User: A tryptophan on a strand, flanked by an acidic loop and a helix rich in charges, marks this site on a DUF922 domain-containing protein from Novosphingobium. The binder is a nanobody, numbered sequentially.

Target: MAGRAALPPEQDDRVTFVYYDVAGRDAEAIRAAMDRLRPIDPADGQPYDALTSWRIDWRWDGNGRGQCDLGTTRVIFSATITFPRLDPAGVPPTVLAEWNRFVRGLREHELQHVRHAMERLPEIDRAVRTATCETANARGEAVLERIRARDRAFDAETRHGLASGVRFPG

Starting nanobody: QVQLQESGGGLVQPGGSLRLSCIASGRNISTYDMGWFRQVPGKERTFVSGIRGIDDTTYYVNSVKGRFTISRDRAKNTVYLQMNSLKPEDTAVYYCAAVNGSRSPAYWGQGTQVTVSS

Predicted starting complex, target first:
Amino acid sequence: MAGRAALPPEQDDRVTFVYYDVAGRDAEAIRAAMDRLRPIDPADGQPYDALTSWRIDWRWDGNGRGQCDLGTTRVIFSATITFPRLDPAGVPPTVLAEWNRFVRGLREHELQHVRHAMERLPEIDRAVRTATCETANARGEAVLERIRARDRAFDAETRHGLASGVRFPG
Amino acid sequence: QVQLQESGGGLVQPGGSLRLSCIASGRNISTYDMGWFRQVPGKERTFVSGIRGIDDTTYYVNSVKGRFTISRDRAKNTVYLQMNSLKPEDTAVYYCAAVNGSRSPAYWGQGTQVTVSS
């Protein structure tokens, strides 16, 4: 079987961008539109200019007699990135350049959440496959919790870095 | 896929109470981050309350602190919102949401109407 190069997360069919559309003829108007439309993080109830969610599940087949068959384990992954999109019509070139710098940094931040999850899918698969029927879900959940802890640490770090990094206007 | 079903909405007088339930099926959500949101017609869905999967730490929008309590029954795969001292401004469709990781909810219920009027 020929090997295949890993696709970056933004090209993976399991990763979906969902846009909220903003408009404005200057940075103040664009910021106001973002503030009105941007998503809320359910973890802390605060609005953010972009949000990533991912979902990891696993399944296995039974053997027709009520017993699990962990050898049939399959891990299911999907991610959604809610992200701003600017209508460039009537936007001064300097504002548009500032916007483009901003969304480049913002996109990279959100994609890192996806990378954290994608990198550990094989670990989940292995944890479930090598468990018992009674422990398989707990083993998978333990790996999930480590991914979530990494995401929390990453967001804590980058919220402090936001004052020195990704912001608009900036 | 996880399916979330809200119940417990209705019409209540100011000062009254309601308890919303959100029952999940299709997967055990006992460790998921969960939230309640509400939406008034013509406006965006807004955060009401959240509960962390790891330790049940709770969060509330300021306007409901002290009146609403989010809780979880892990054995029943259910999240609750106890709503006390209800005010007309609490009138909205209330949605339950579940997060499997990161920042945006992955699953939403269909919503349950809460109406507070005299």

Model: All structures and binding effects here are computational predictions, with no experimental measurements behind them.

User: I can only afford mutants that improve binding. Does p.Asp33Ile/p.Ile54Lys/p.Arg103Tyr qualify?

Model: It doesn't; predicted binding goes down. The binder's Asp33 (CDR1) and Ile54 (CDR2) only graze the target, but its Arg103 (CDR3) forms salt bridges with target Asp41, Asp44 and Asp155. Neutral tyrosine cannot replace those, a plausible cause, though the mutant has no reliable pose to inspect.

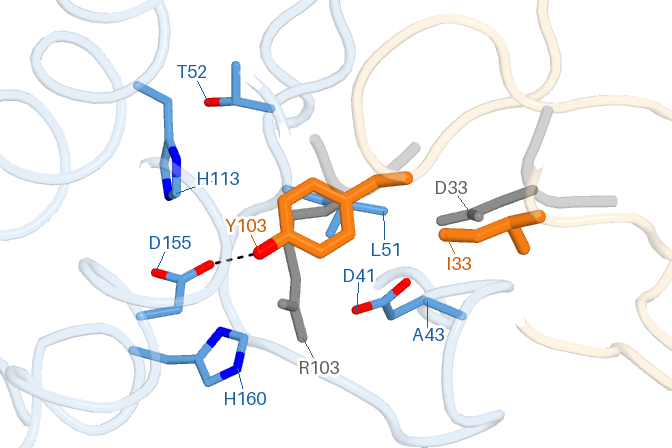
Binder p.Arg103Tyr/p.Asp33Ile near target Asp41, Ala43 and Asp155, with old side chains gray, new ones orange and target residues blue. In every panel, a dashed line is a polar contact in that particular model; only those that persist from model to model count as bonds in the text.

User: What is the net effect of p.Ile54Ser/p.Ser104Glu?

Model: A predicted gain, making this the running best. Binder Ser54 merely brushes target Arg152, while Glu104 in CDR3 keeps serine's packing and backbone hydrogen bond with target Ser53. Nearby, binder Ala106 gains a backbone hydrogen bond to target Arg55, and Arg103 no longer sits near the like charge of target Arg159. The loop may settle better, but neither substitution clearly explains it.

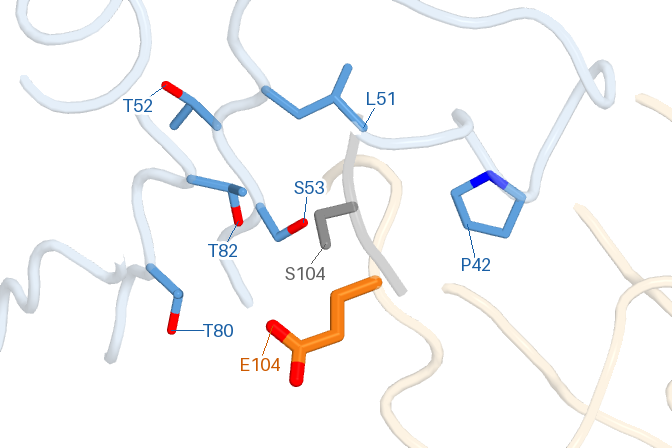
Binder p.Ser104Glu beside target Leu51, Thr52 and Ser53.

User: Does p.Thr31Val/p.Tyr59His improve complementarity?

Model: No, predicted binding is about unchanged, so the running best stays. In CDR1, valine loses threonine's side-chain hydrogen bond to target Arg148, keeps the backbone one, and packs against target Glu141 instead of Glu145. In CDR2, histidine preserves tyrosine's contact with target Asp44 and adds Ala43, suggesting another ring can serve there.

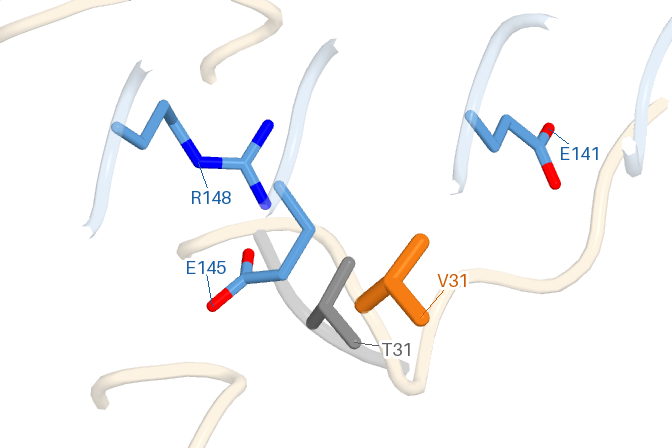
Binder p.Thr31Val with target Glu141, Glu145 and Arg148.

User: Is p.Tyr32Trp/p.Ser102Asn worth paying for?

Model: It is; predicted binding rises, and this becomes the running best. The binder's Tyr32 in CDR1 hardly reaches target Glu141, whereas the larger tryptophan, with its ring NH, packs against it and forms a hydrogen bond. In CDR3, Asn102 keeps serine's hydrogen bonds to target Thr52, Trp54 and Asp151 and bonds further with Trp54, as suits an amide that both donates and accepts. Either substitution could be responsible.

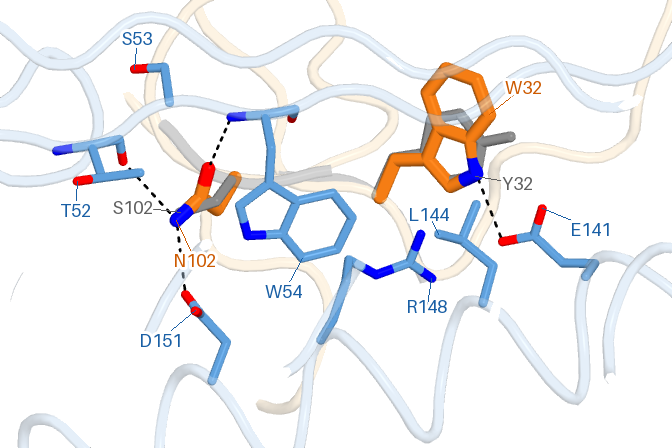
Binder p.Ser102Asn/p.Tyr32Trp among target Thr52, Trp54, Glu141 and Asp151.

User: How does the running best fare with p.Gly101Glu/p.Tyr107Met?

Model: It takes a large predicted loss, with no dependable pose. Both positions are in CDR3. Binder Gly101 lies lightly against target Trp54, Arg55 and Arg148, where glutamate may not fit. Methionine also lacks the hydroxyl of Tyr107, which hydrogen-bonds to target Asp57.

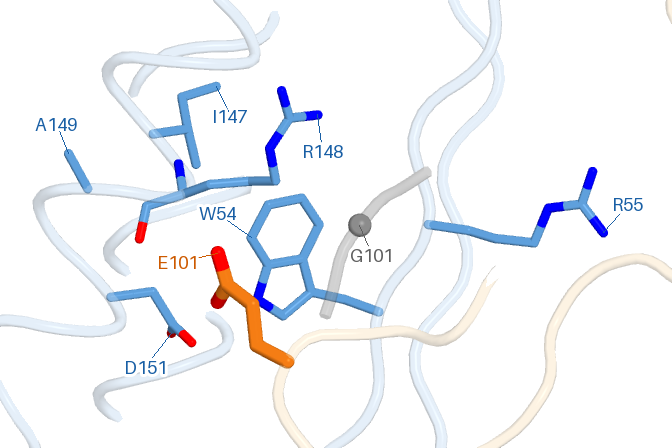
Binder p.Gly101Glu, laid onto the earlier pose, near target Trp54, Arg55 and Arg148.

User: Does p.Ser54Gln/p.Tyr59Asp/p.Gly101Tyr make a better fit?

Model: No, predicted binding is far worse, and the model cannot place the binder with confidence. Its Ser54 has little contact to lose, but Asp59 would put a negative charge where tyrosine rests on target Asp44. Tyr101 would add a bulky ring by target Trp54. Repulsion and crowding are both plausible.

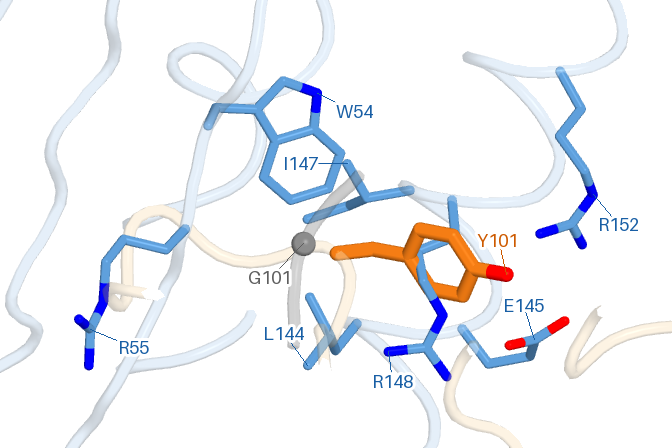
Binder p.Gly101Tyr, laid onto the earlier pose, among target Trp54, Arg148 and Arg152.

User: Does p.Val99Leu/p.Asn100Gly/p.Glu104Ser earn a place in my budget?

Model: It does; predicted binding rises sharply, giving a new running best. All are in CDR3. Binder Val99 has no steady contact, while the longer leucine reaches target Pro42 and Ala43, a good nonpolar match. Gly100 gives up asparagine's hydrogen bonds to target Ile56 and Arg148 and only skims Trp54. Position 104 returns to serine, leaving target Ser53 to pack against Arg55. Better packing and a more pliable loop may outweigh the lost bonds, but the credit cannot be divided.

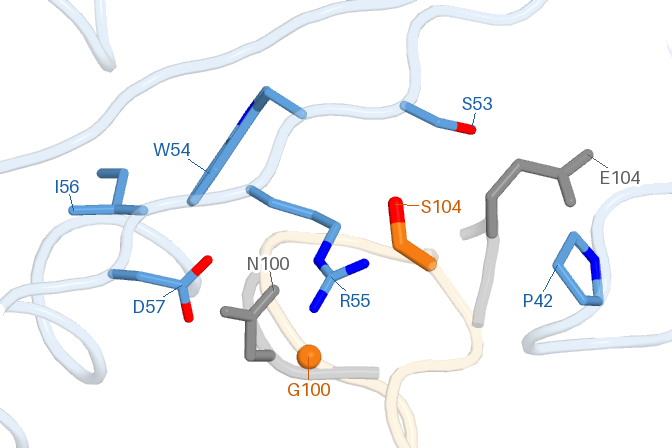
Binder p.Asn100Gly/p.Glu104Ser along target Ser53, Trp54, Arg55 and Ile56.

User: What does p.Arg27Gly/p.Tyr59Gly do on balance?

Model: It brings a large predicted loss and no trustworthy pose. The binder's Arg27 in CDR1 forms a salt bridge with target Glu141, and its Tyr59 lies against target Asp44. Glycine can do neither, so the binder probably loses its hold on both helix and loop.

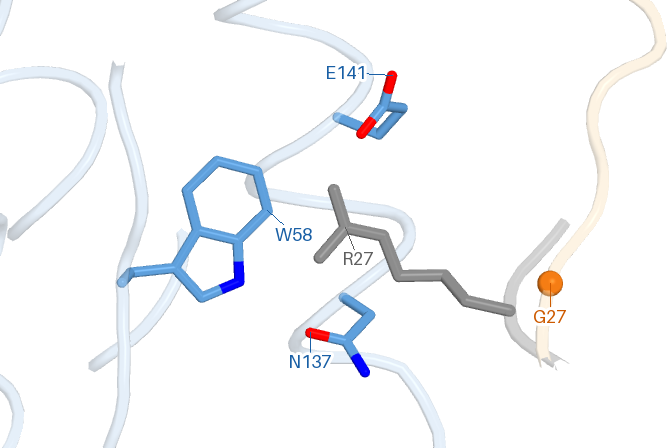
Binder p.Arg27Gly, laid onto the earlier pose, near target Trp58 and Glu141.

User: Do the surfaces match better with p.Arg27Lys/p.Gly101Glu/p.Arg103Gln?

Model: No, predicted binding worsens greatly, leaving the pose uncertain. Binder Lys27 keeps the charge that pairs with target Glu141, but neutral Gln103 cannot reproduce arginine's salt bridges to target Asp41 and Asp155. Glutamate again replaces the binder's Gly101. Those last two substitutions are the likelier causes.

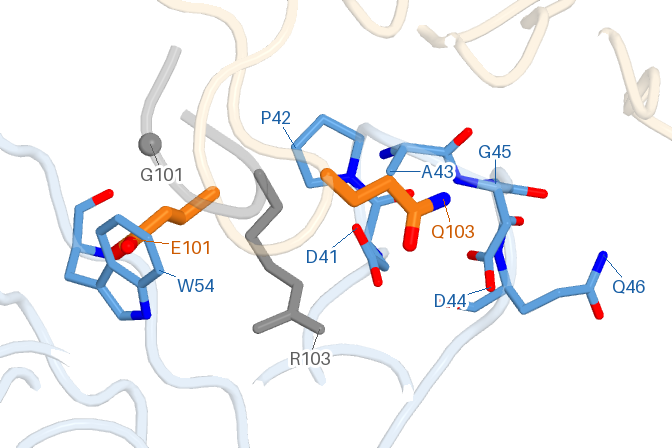
Binder p.Arg103Gln/p.Gly101Glu, laid onto the earlier pose, near target Asp41, Asp44 and Trp54.

User: Should I spend anything on p.Arg52Lys/p.Tyr59Asn/p.Arg103Lys?

Model: No; predicted binding falls steeply, with no reliable pose. The binder's Arg52 in CDR2 packs against target Arg152 despite their like charges, and lysine would keep the repulsion without the flat guanidinium group. Asn59 removes the ring beside target Asp44. Lys103 retains its charge for the target's aspartates, so charge alone does not explain the loss.

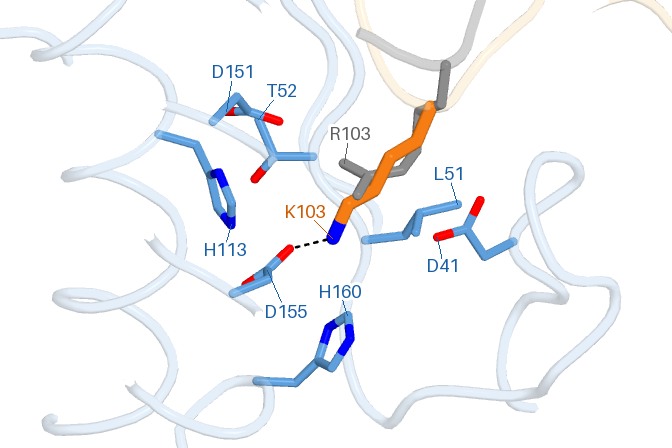
Binder p.Arg103Lys with target Asp41, Leu51 and Asp155.

User: What is the net result of p.Gly100Arg/p.Gly101Asn?

Model: A large predicted loss, although the contacts look richer than those of the glycines. Binder Arg100 forms salt bridges with target Asp57 and Glu141 and packs on Trp58 and Leu144, while binder Asn101 presses against target Trp54 and Arg55. However, the binder's Asn102 and Arg103 lose hydrogen bonds to the backbone of target Trp54 and Thr52, respectively. The added side chains may pull CDR3 out of alignment with the strand.

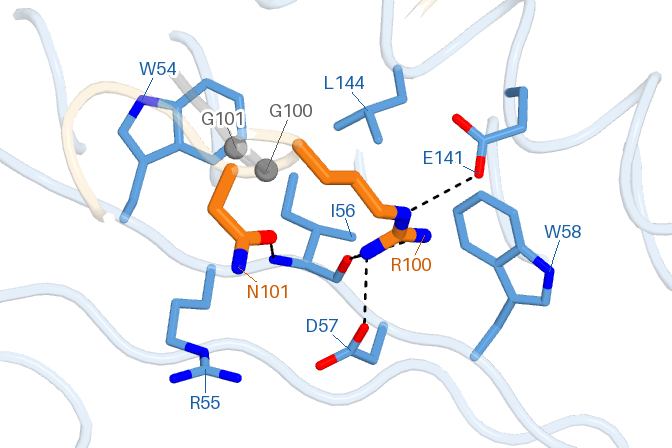
Binder p.Gly100Arg/p.Gly101Asn among target Trp54, Arg55, Asp57 and Glu141.

User: Is complementarity improved by p.Asp33Glu/p.Gly100Val/p.Gly101Lys?

Model: No, predicted binding is much worse, and no convincing pose emerges. Binder Glu33 lengthens a residue that only grazes target Ala43 and Arg152. Branched Val100 could stiffen CDR3, and Lys101 would bring bulk and positive charge near target Arg55 and Arg148. Losing the glycines seems the likelier problem.

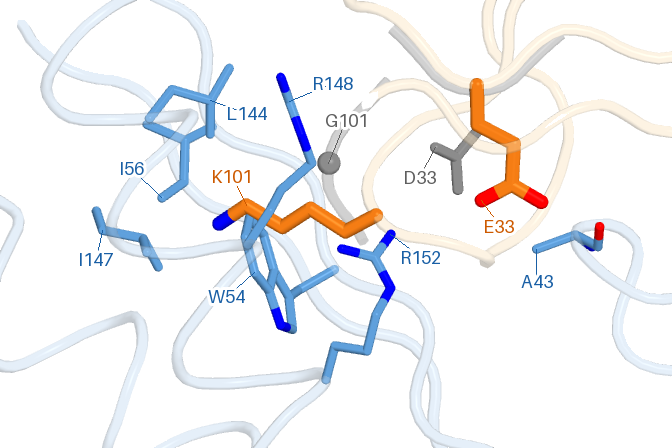
Binder p.Gly101Lys/p.Asp33Glu, laid onto the earlier pose, near target Ala43, Trp54 and Arg148.

User: Does p.Trp32Phe/p.Gly101Trp qualify for my budget?

Model: It doesn't; predicted binding drops heavily, and the placement is unreliable. Binder Phe32 lacks the ring NH that tryptophan offers target Glu141, and Trp101 puts the largest side chain where glycine skims the target's Trp54. Acidic, basic, polar and aromatic replacements at 101 all appear in heavy losses, suggesting a need for space or backbone freedom.

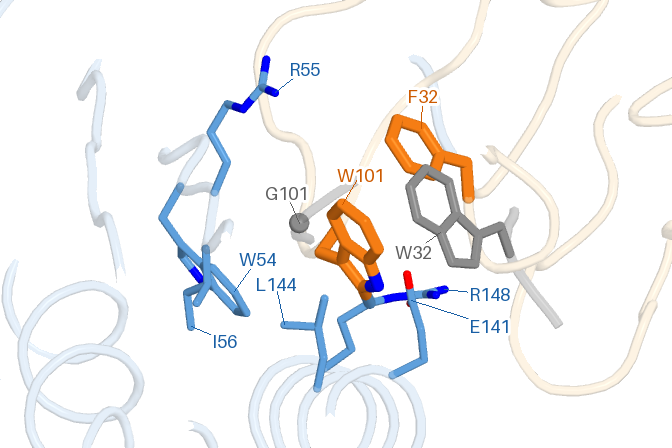
Binder p.Gly101Trp/p.Trp32Phe near target Trp54, Arg55 and Glu141.

User: Where does p.Trp32Phe/p.Ser54Tyr/p.Arg103Leu leave binding overall?

Model: Far weaker in the prediction, with no settled pose. Binder Phe32 again cannot hydrogen-bond to target Glu141, and Tyr54 adds bulk near target Arg152. Leu103 might preserve some of arginine's packing on target Leu51, but it offers no charge to Asp41 and Asp155. Any of these could contribute.

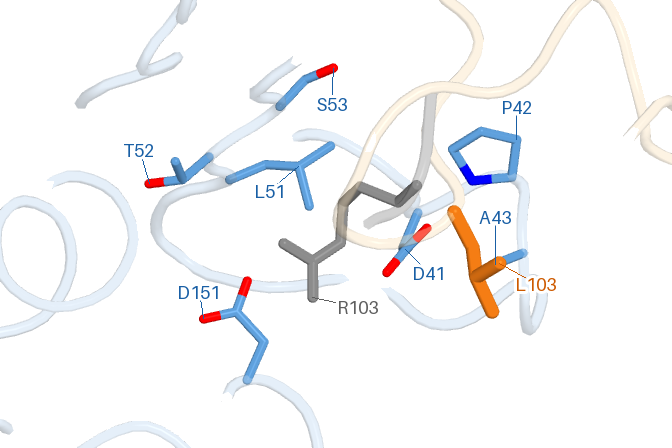
Binder p.Arg103Leu beside target Asp41, Pro42 and Leu51.

User: Does p.Ser54Asn/p.Ser104Lys suit the interface better?

Model: No, predicted binding is far worse, and the pose is in doubt. Binder Ser104 packs against target Arg55, so lysine may be repelled there. That fits the earlier tolerance of glutamate, which argues against size alone. Binder Asn54 replaces a serine with only faint contact to target Arg152, but it cannot be cleared.

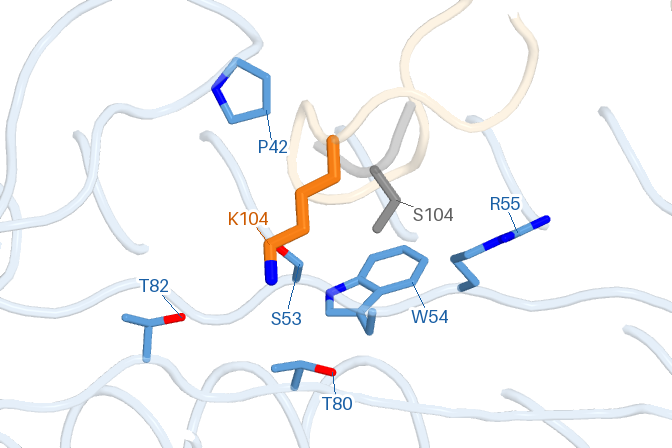
Binder p.Ser104Lys, laid onto the earlier pose, beside target Ser53 and Arg55.

User: Would p.Arg103Lys/p.Pro105Ile justify the expense?

Model: It wouldn't; predicted binding is essentially flat. Binder Lys103 keeps the salt bridges to target Asp41 and Asp155, though it loses arginine's contacts with Pro42 and the Thr52 backbone. Ile105, also in CDR3, packs on target Pro42 as proline does. Lysine thus looks tolerable here, which points to binder positions 52 or 59 in the earlier mutant containing it.

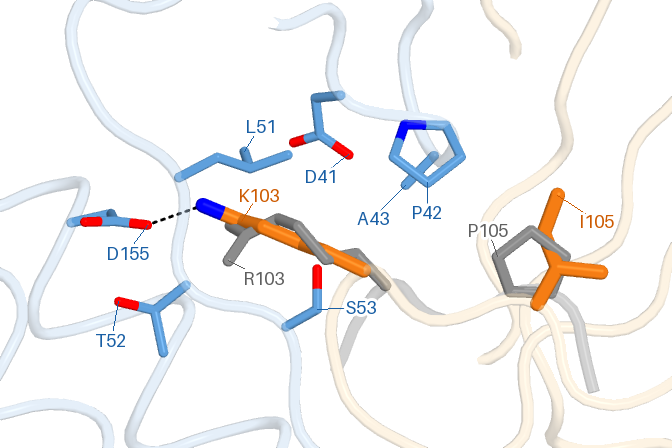
Binder p.Arg103Lys/p.Pro105Ile with target Asp41, Pro42 and Asp155.

User: Which design comes out best, and what does this target want?

Model: The best carries p.Tyr32Trp/p.Ile54Ser/p.Val99Leu/p.Asn100Gly/p.Ser102Asn. It has a confidently modelled interface and is predicted to bind far better than the start.

Final nanobody: QVQLQESGGGLVQPGGSLRLSCIASGRNISTWDMGWFRQVPGKERTFVSGIRGSDDTTYYVNSVKGRFTISRDRAKNTVYLQMNSLKPEDTAVYYCAALGGNRSPAYWGQGTQVTVSS

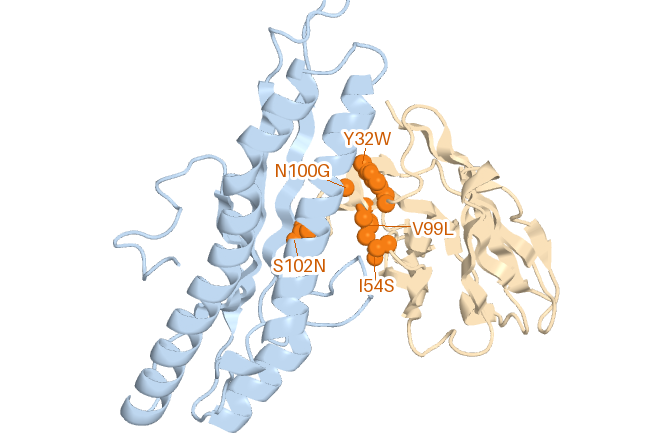
The whole final complex, target pale blue and binder pale orange, with side chains that differ from the start as orange spheres.

The predictions favor a CDR3 that follows the target's strand, with glycines at binder positions 100 and 101, a hydrogen-bonding Asn102 at target Thr52, Trp54 and Asp151, and arginine or lysine at 103 for target Asp41 and Asp155. Target Pro42 suits nonpolar partners: the binder's Leu99, Pro105 and framework Phe37 and Phe47. Binder Arg27 and Trp32 supply a charge and a hydrogen bond for target Glu141, while a ring at binder position 59 covers target Asp44 and a small serine suffices at binder position 54.

They disfavor any tested side chain at binder position 101, a neutral residue at 103, loss of the ring at 59, and lysine at 104 beside target Arg55. Each substitution comes with others, so these preferences are inferences. Extra contacts appear not to pay when they disturb CDR3's hydrogen bonds along the strand.